The binder, a 64-residue minibinder with three helices, covers a surface of helices and loops on a nucleotidyltransferase family protein from Bacillales. This surface mixes exposed aromatic and methionine side chains with charged groups. All structures and outcomes here come from computational prediction, and real binding may differ.

Target: MELEILNETILDEANKILYKLGLHDLLGKYGNPHVSGSYLLNMMTWRDLDIYLESDKISQADFFELGKEISIKLEPLKMNFRNERIGKTPHLPHGLYWGIHTHLFGEQWKIDIWAISSDEVKQKQQSLGELSRQLDDDKRKSILTLKYHLHHHPKYRKEFFSMDIYEAVVHHQVVTVKHFEEWLFQKNGIIL

Starting design and first lead: MKTLAEAIELLDRLFFENIDKIKTPRDLVNFYLSVAEEYGFDDFDDYEEDFEKILESYYFEYIA

Folding the sequences together gives this model.
């Protein structure tokens, strides 16, 4: 399937960023990096790399030194700093953040790095572990199959999106196109 | 807004600025549609898949 080939291609690029370009080793100078998100779930459909840098006591100065080294290594278009140790925004990690926008392998990559405590890494691993258990091979196959049948629908990416498919399959046990059509109408009033 | 990269950067910035209000997959979709309308993402209709893939990463990391 095209989506499985895309996942394999993006995963290969992600591994090159981490281990050939040496981002993982660079991060290791400042803490213990944990690659998360779609990389961990084996569902890379977009060039996003999400990393939790386990570091209980990294200073802001050291975090900016890390940022300097990243800027040299990856030559990014943009780097966004965020301090959620102070901000404490709900649903965000309580740590220091680099949002990195860069161009690698002829493609645009986004790399998110959160430097957070060991306790928060453990919480993220538990949450992601629960989601990962919900994404068994059958559900992953159902998601890809539904996207395959629905991606040309005139309302796709206009009124309903992939996330509606993911929610339906993962949390509402939707399997077939007909079931999804019924579910989407009941939940959102959208008629396919 | 002149390039796809600039639109993606804007979407990302606005997502994190508003993340406390984005709690469900429907909130995420409505957020995107609002940003796309306000900032004229219809110039990028050929790139709807690219935007959706970014939304997918937000969903799996922050919402699911």
């Amino acid at each position: 399937m095209e989506l499985e080939i895309l996942n394999e291609t993006i995963l290969d690029e992600a591994n090159k960023i981490l281990y050939k370009l040496g981002l993982h080793d660079l991060l290791g100078k400042y803490g213990n990096p944990h690659v998360s998100g779609s990389y961990l779930l084996n569902m890379m459909t977009w060039r996003d790399l999400d990393i939790y840098l386990e570091s209980d006591k990294i200073s802001q100065a050291d975090f900016f030194e890390l940022g300097k080294e990243i800027s040299i290594k990856l030559e990014p278009l943009k780097m966004n700093f965020r301090n959620e140790r102070i901000g404490k925004t709900p649903h965000l990690p309580h740590g220091l953040y680099w949002g990195i926008h860069t161009h690698l392998f002829g493609e645009q990559w986004k790399i998110d790095i959160w430097a957070i405590s060991s306790d928060e890494v453990k919480q993220k691993q538990q949450s992601l572990g629960e989601l990962s258990r919900q994404l068994d091979d059958d559900k992953r196959k159902s998601i890809l199959t539904l996207k395959y049948h629905l991606h040309h629908h005139p309302k796709y990416r206009k009124e309903f999106f992939s996330m509606d498919i993911y929610e339906a399959v993962v949390h509402h046990q939707v399997v077939t196109v007909k079931h999804f059509e019924e579910w989407l109408f009941q939940k959102n009033g959208i008629i396919l | 807004m002149k390039t796809l990269a600039e639109a993606i950067e804007l979407l990302d910035r606005l997502f994190f600025e508003n993340i406390d209000k984005i709690k469900t997959p429907r909130d995420l979709v409505n957020f995107y549609l609002s940003v796309a309308e306000e900032y004229g993402f219809d110039d990028f209709d050929d790139y709807e898949e690219d935007f959706e893939k970014i939304l997918e990463s937000y969903y799996f990391e922050y919402i699911a």

## Mutant 1

Binder Phe16, which rests on target Leu92, changes to Asp, and binder Asp50, with no steady contact, to Val. The modelled interface deteriorates, and no reliable pose emerges. Replacing a hydrophobic contact with a charge may be the cost.

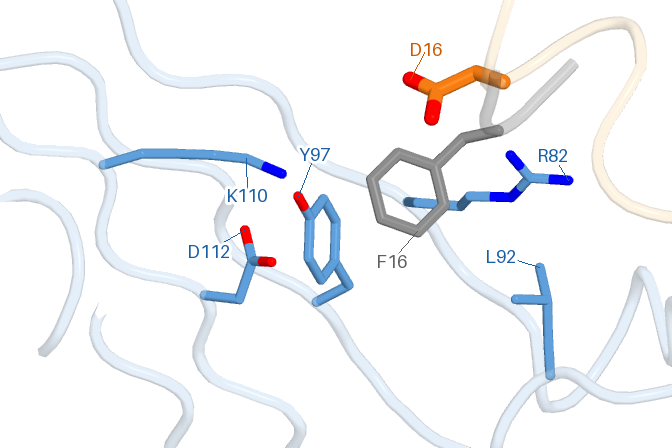
Phe16 to Asp overlaid on the lead's pose near target Leu92, with the old side chain gray, the new one orange and target residues blue. Here and below, any dashes link polar atoms that lie close in one sampled model; the text counts only contacts that most of the models share.

## Mutant 2

The mutations are Glu52 to Tyr and Ile54 to Asp. Binder Glu52 hydrogen bonds to target Tyr156 and Ser162 and forms a salt bridge with Arg157, while Ile54 has no steady partner. The modelled interface deteriorates sharply. The binder's placement becomes uncertain, perhaps because tyrosine cannot reproduce that polar network.

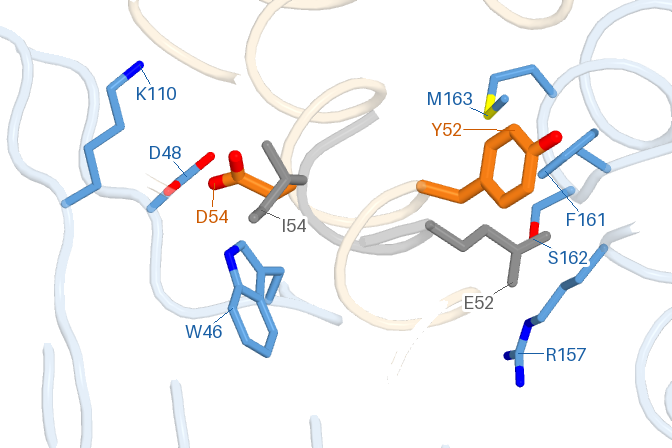
Glu52 to Tyr and Ile54 to Asp overlaid on the lead's pose, near target Trp46, Arg157 and Ser162.

## Mutant 3

Pro25 to Ile alters a contact with target Met163 and Glu167, and Glu52 to Met alters the polar network. A large deterioration follows, without a dependable pose. Methionine probably cannot replace glutamate's hydrogen bonds, though Ile25 may contribute.

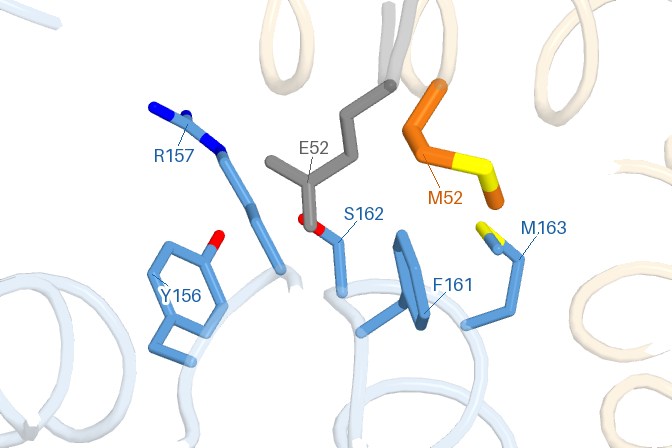
Glu52 to Met overlaid on the lead's pose, beside target Tyr156, Arg157 and Ser162.

## Mutant 4

This mutant combines Val29 to Tyr, Asp50 to Met and Lys53 to Ile. Binder Val29 touches target Phe161, Lys53 touches target Trp46, and Asp50 has no regular partner. The modelled interface deteriorates greatly. No clear pose remains, and crowding by the tyrosine is one possible cause.

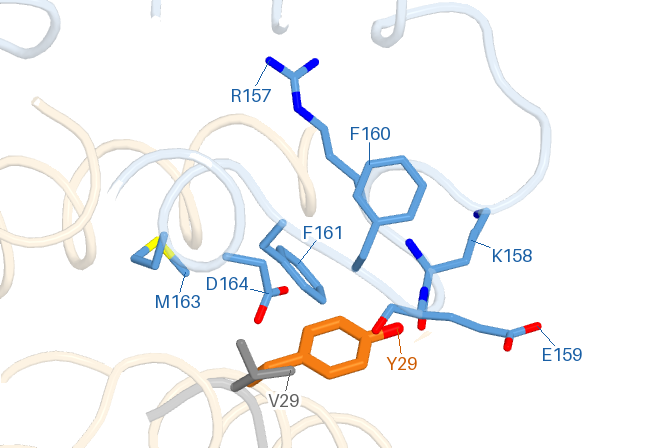
Val29 to Tyr overlaid on the lead's pose, near target Phe161 and Met163.

## Mutant 5

Glu52 to Ile accompanies Glu61 to Asp. Besides the network at position 52, this affects binder Glu61's hydrogen bond to target Tyr52 and its closeness to the like-charged target Asp50. The modelled interface deteriorates, leaving the pose uncertain. Lost hydrogen bonds at either position could explain it.

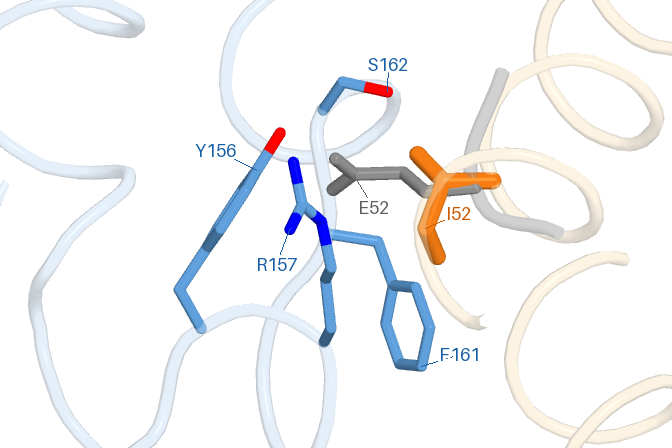
Glu52 to Ile beside target Tyr156, Arg157, Phe161 and Ser162.

## Mutant 6

Binder Glu48, which lies against target Arg157 and forms a salt bridge with Lys158, becomes Asp. Binder Ser57, which grazes target Asp48, becomes His. The modelled interface improves, and this becomes the current lead. The shorter acid keeps the salt bridge and the Arg157 contact, while His57 brushes target His91. These small differences do not clearly explain the gain.

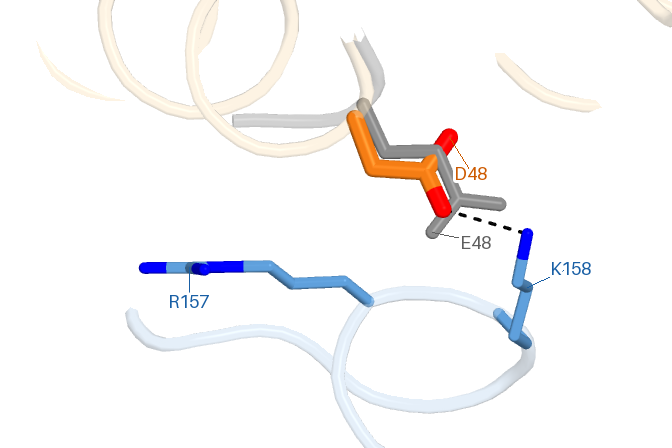
Glu48 to Asp beside target Arg157 and Lys158, with the old binder overlaid on the new pose.

## Mutant 7

The mutations are Ile8 to Val, Pro25 to Ala and Glu52 to Gln. Binder Ile8 has no steady contact, Pro25 sits on target Met163 and Glu167, and Glu52 still holds its network. The modelled interface improves greatly, and all three carry forward in the current lead.

The pose shifts, bringing binder Val8 onto target Thr89 and Pro90, and binder Leu4 and Ala5 onto Thr89. Ala25 keeps proline's contacts and adds a backbone hydrogen bond to Glu167, plausibly through the amide hydrogen that proline lacks. Gln52 gives up the salt bridge but still bonds to Tyr156 and the Ser162 backbone. No single mutation can take the credit.

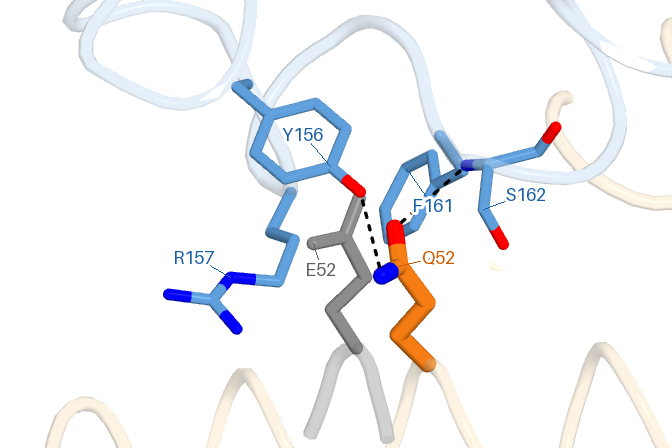
Glu52 to Gln among target Tyr156, Arg157, Phe161 and Ser162.

## Mutant 8

Leu4 to Ala and Ala5 to Asp change two first-helix residues that touch target Thr89. The result is a steep deterioration. Neither replacement holds a contact, the pose moves, and binder Val8 and Glu9 leave target Pro90. The helix seems to need its nonpolar face here.

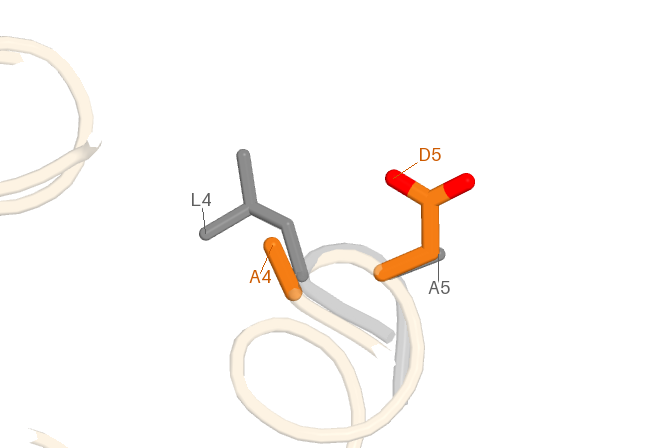
Leu4 to Ala and Ala5 to Asp, with the old binder overlaid on the new pose and no target residue close enough to draw.

## Mutant 9

Leu4 to His, Asp12 to Leu and Glu56 to Asp affect, respectively, packing on target Thr89 and hydrogen bonds to target His91 and Ser162. The modelled interface deteriorates heavily, with no trustworthy pose. Leucine cannot make its predecessor's bond, and aspartate may be too short for Ser162.

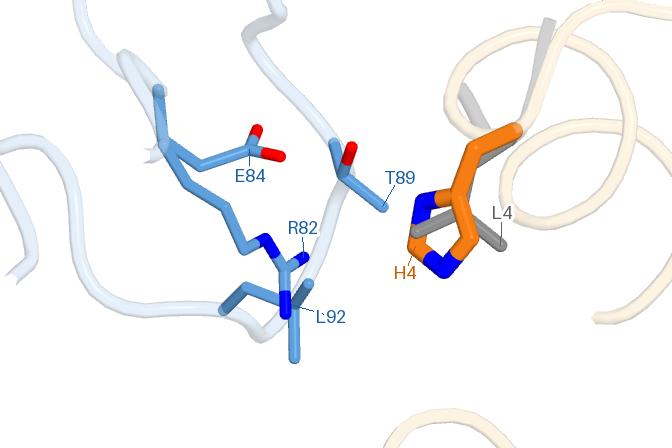
Leu4 to His overlaid on the lead's pose, near target Thr89 and Leu92.

## Mutant 10

Binder Ala25, on target Met163 and Glu167, becomes Gly, and Tyr32, on target Phe161, becomes Phe. The modelled interface deteriorates markedly. Phe32 keeps its contact, while Gly25 retains the backbone bond but loses the packing. The missing methyl group and glycine's flexibility in a helix are plausible causes.

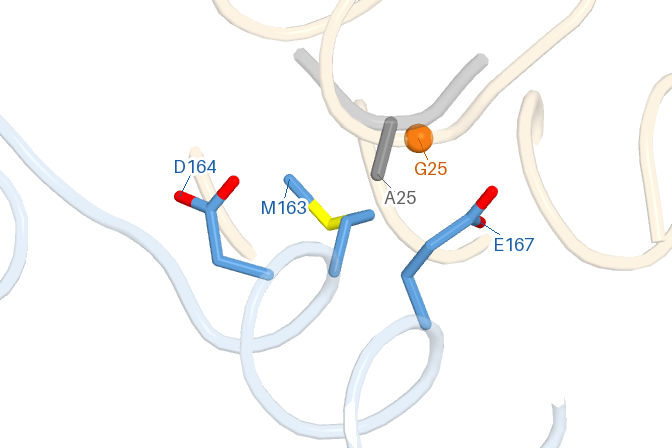
Ala25 to Gly beside target Met163, Asp164 and Glu167.

## Mutant 11

Arg26 to His and Asn30 to His come with Gln52 to Met, in the polar network. Binder Arg26 forms a salt bridge with target Asp164 and bonds to the Glu159 backbone and Asn188, which binder Asn30 also bonds to. The modelled interface deteriorates severely. His26 only rests on Asn188, His30 loses contact, and Met52 packs without hydrogen bonding. Losing so many polar links probably explains the drop.

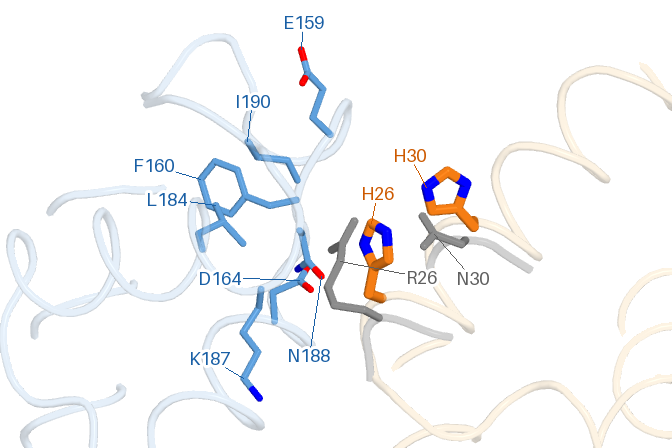
Arg26 to His and Asn30 to His near target Glu159, Asp164 and Asn188.

## Mutant 12

Ala5 to Trp and Ala25 to Asn enlarge residues touching target Thr89 and target Met163 and Glu167, respectively. A major deterioration results. In a shifted pose, Trp5 reaches target Leu77, His101 and Gln108, while binder Leu4 and Val8 leave Thr89. Asn25 bonds to target Asp164 in place of the backbone bond to Glu167. The bulky tryptophan may displace the first helix.

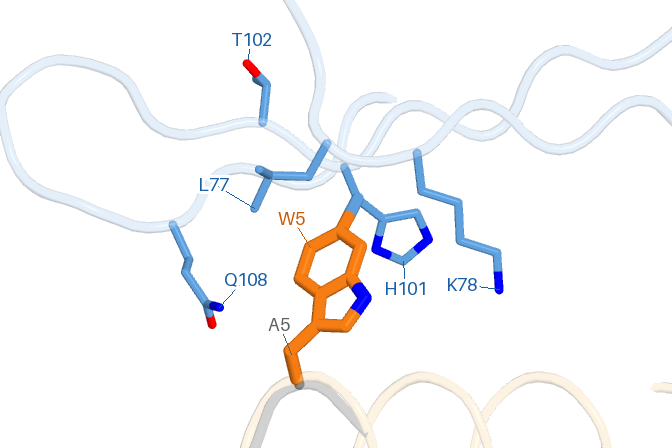
Ala5 to Trp near target Leu77, His101 and Gln108, with the old binder overlaid on the new pose.

## Mutant 13

Binder Glu9, against target Pro90, changes to Tyr, and Glu56, bonded to target Ser162, to Gln. The modelled interface deteriorates substantially. Both contacts survive and Gln56 also touches target Met163, so the contacts do not explain the result.

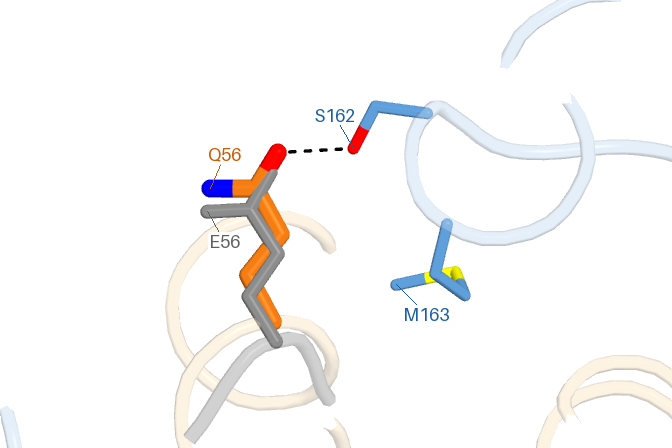
Glu56 to Gln beside target Ser162 and Met163.

## Mutant 14

Arg26 to Glu, Leu33 to Trp and Gln52 to Pro change the partner of target Asp164, a residue grazing target Phe161, and the partner of target Tyr156. The modelled interface deteriorates drastically, and the pose is unresolved. Glu26 would likely repel Asp164, and proline may disrupt the third helix.

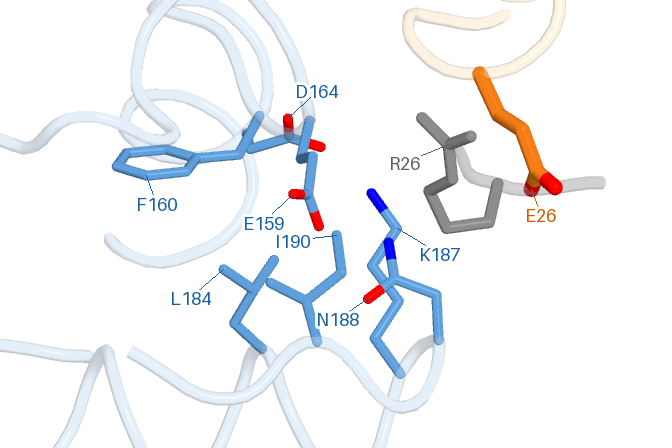
Arg26 to Glu near target Glu159, Asp164 and Asn188.

## Mutant 15

Val8 to Ile is paired with Tyr59 to Trp. Binder Val8 touches target Thr89 and Pro90, while Tyr59 lies on target Met163 and Tyr166 and bonds to Glu167. The modelled interface deteriorates. Trp59 keeps those contacts and adds target Val170, but the pose shifts and the first helix leaves Thr89 and Pro90. Ile8 also makes no steady contact before Mutant 7, suggesting that valine fits better.

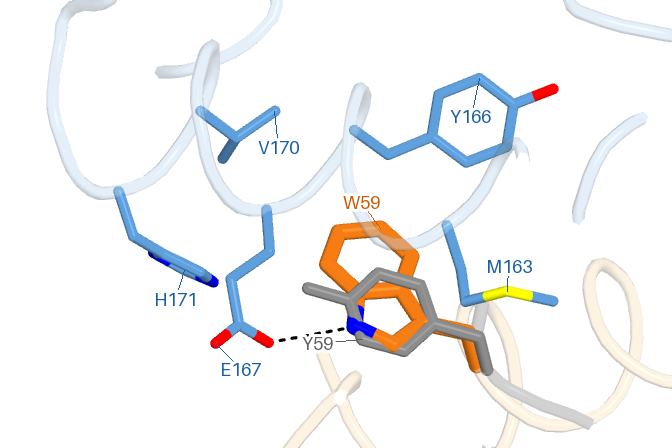
Tyr59 to Trp near target Met163, Tyr166, Glu167 and Val170, with the old binder overlaid on the new pose.

## Mutant 16

Binder Asp48, against target Arg157, and Gln52, bonded to target Tyr156 and Ser162, both become Trp. The modelled interface deteriorates badly, and no credible pose is found. Two large rings probably fit poorly at this polar site.

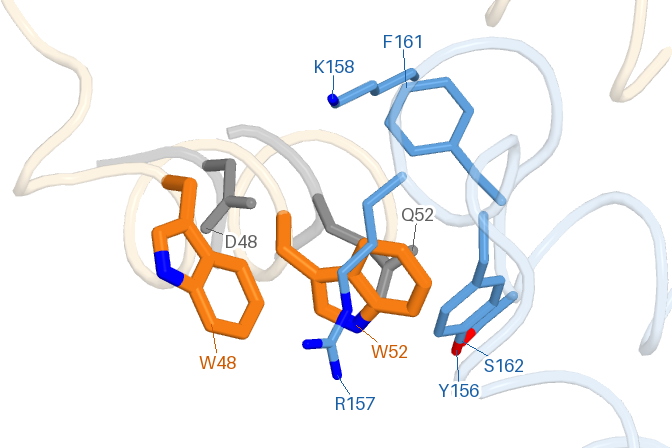
Asp48 to Trp and Gln52 to Trp near target Tyr156, Arg157 and Lys158.

## What the predictions favor

The best design is Mutant 7, whose predicted interface is confident and far better than the starting one. It carries Ile8 to Val, Pro25 to Ala, Glu48 to Asp, Glu52 to Gln and Ser57 to His.

Final design: MKTLAEAVELLDRLFFENIDKIKTARDLVNFYLSVAEEYGFDDFDDYDEDFQKILEHYYFEYIA

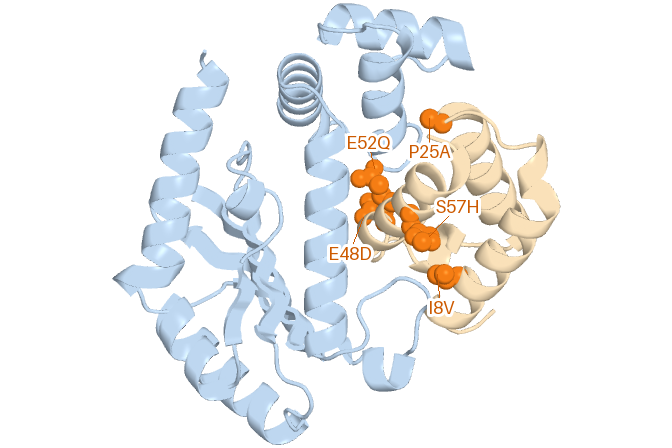
The final complex, with the target pale blue, the binder pale orange and the changed side chains as orange spheres.

Every mutant combines mutations, so individual preferences are inferences. The predictions favor a hydrophobic center, with binder Val29, Tyr32, Leu55, Tyr59 and Phe60 covering target Phe161, Met163 and Tyr166, and a small alanine at position 25. On the first helix, they favor the nonpolar Leu4, Ala5 and Val8 against target Thr89 and Pro90.

Around these, they favor matched polar groups: binder Gln52 for target Tyr156 and Ser162, Glu56 for Ser162, Arg26 for Asp164 and Asn188, and Asp12 for His91. Binder Glu49 and Asp50 complement target Lys110, Arg157 and Arg82.

They disfavor hydrophobic residues or proline at binder position 52, glycine at 25, loss of arginine at 26, and bulk or charge at 5. Extra contacts from a larger side chain do not appear to compensate when the first helix leaves its loop.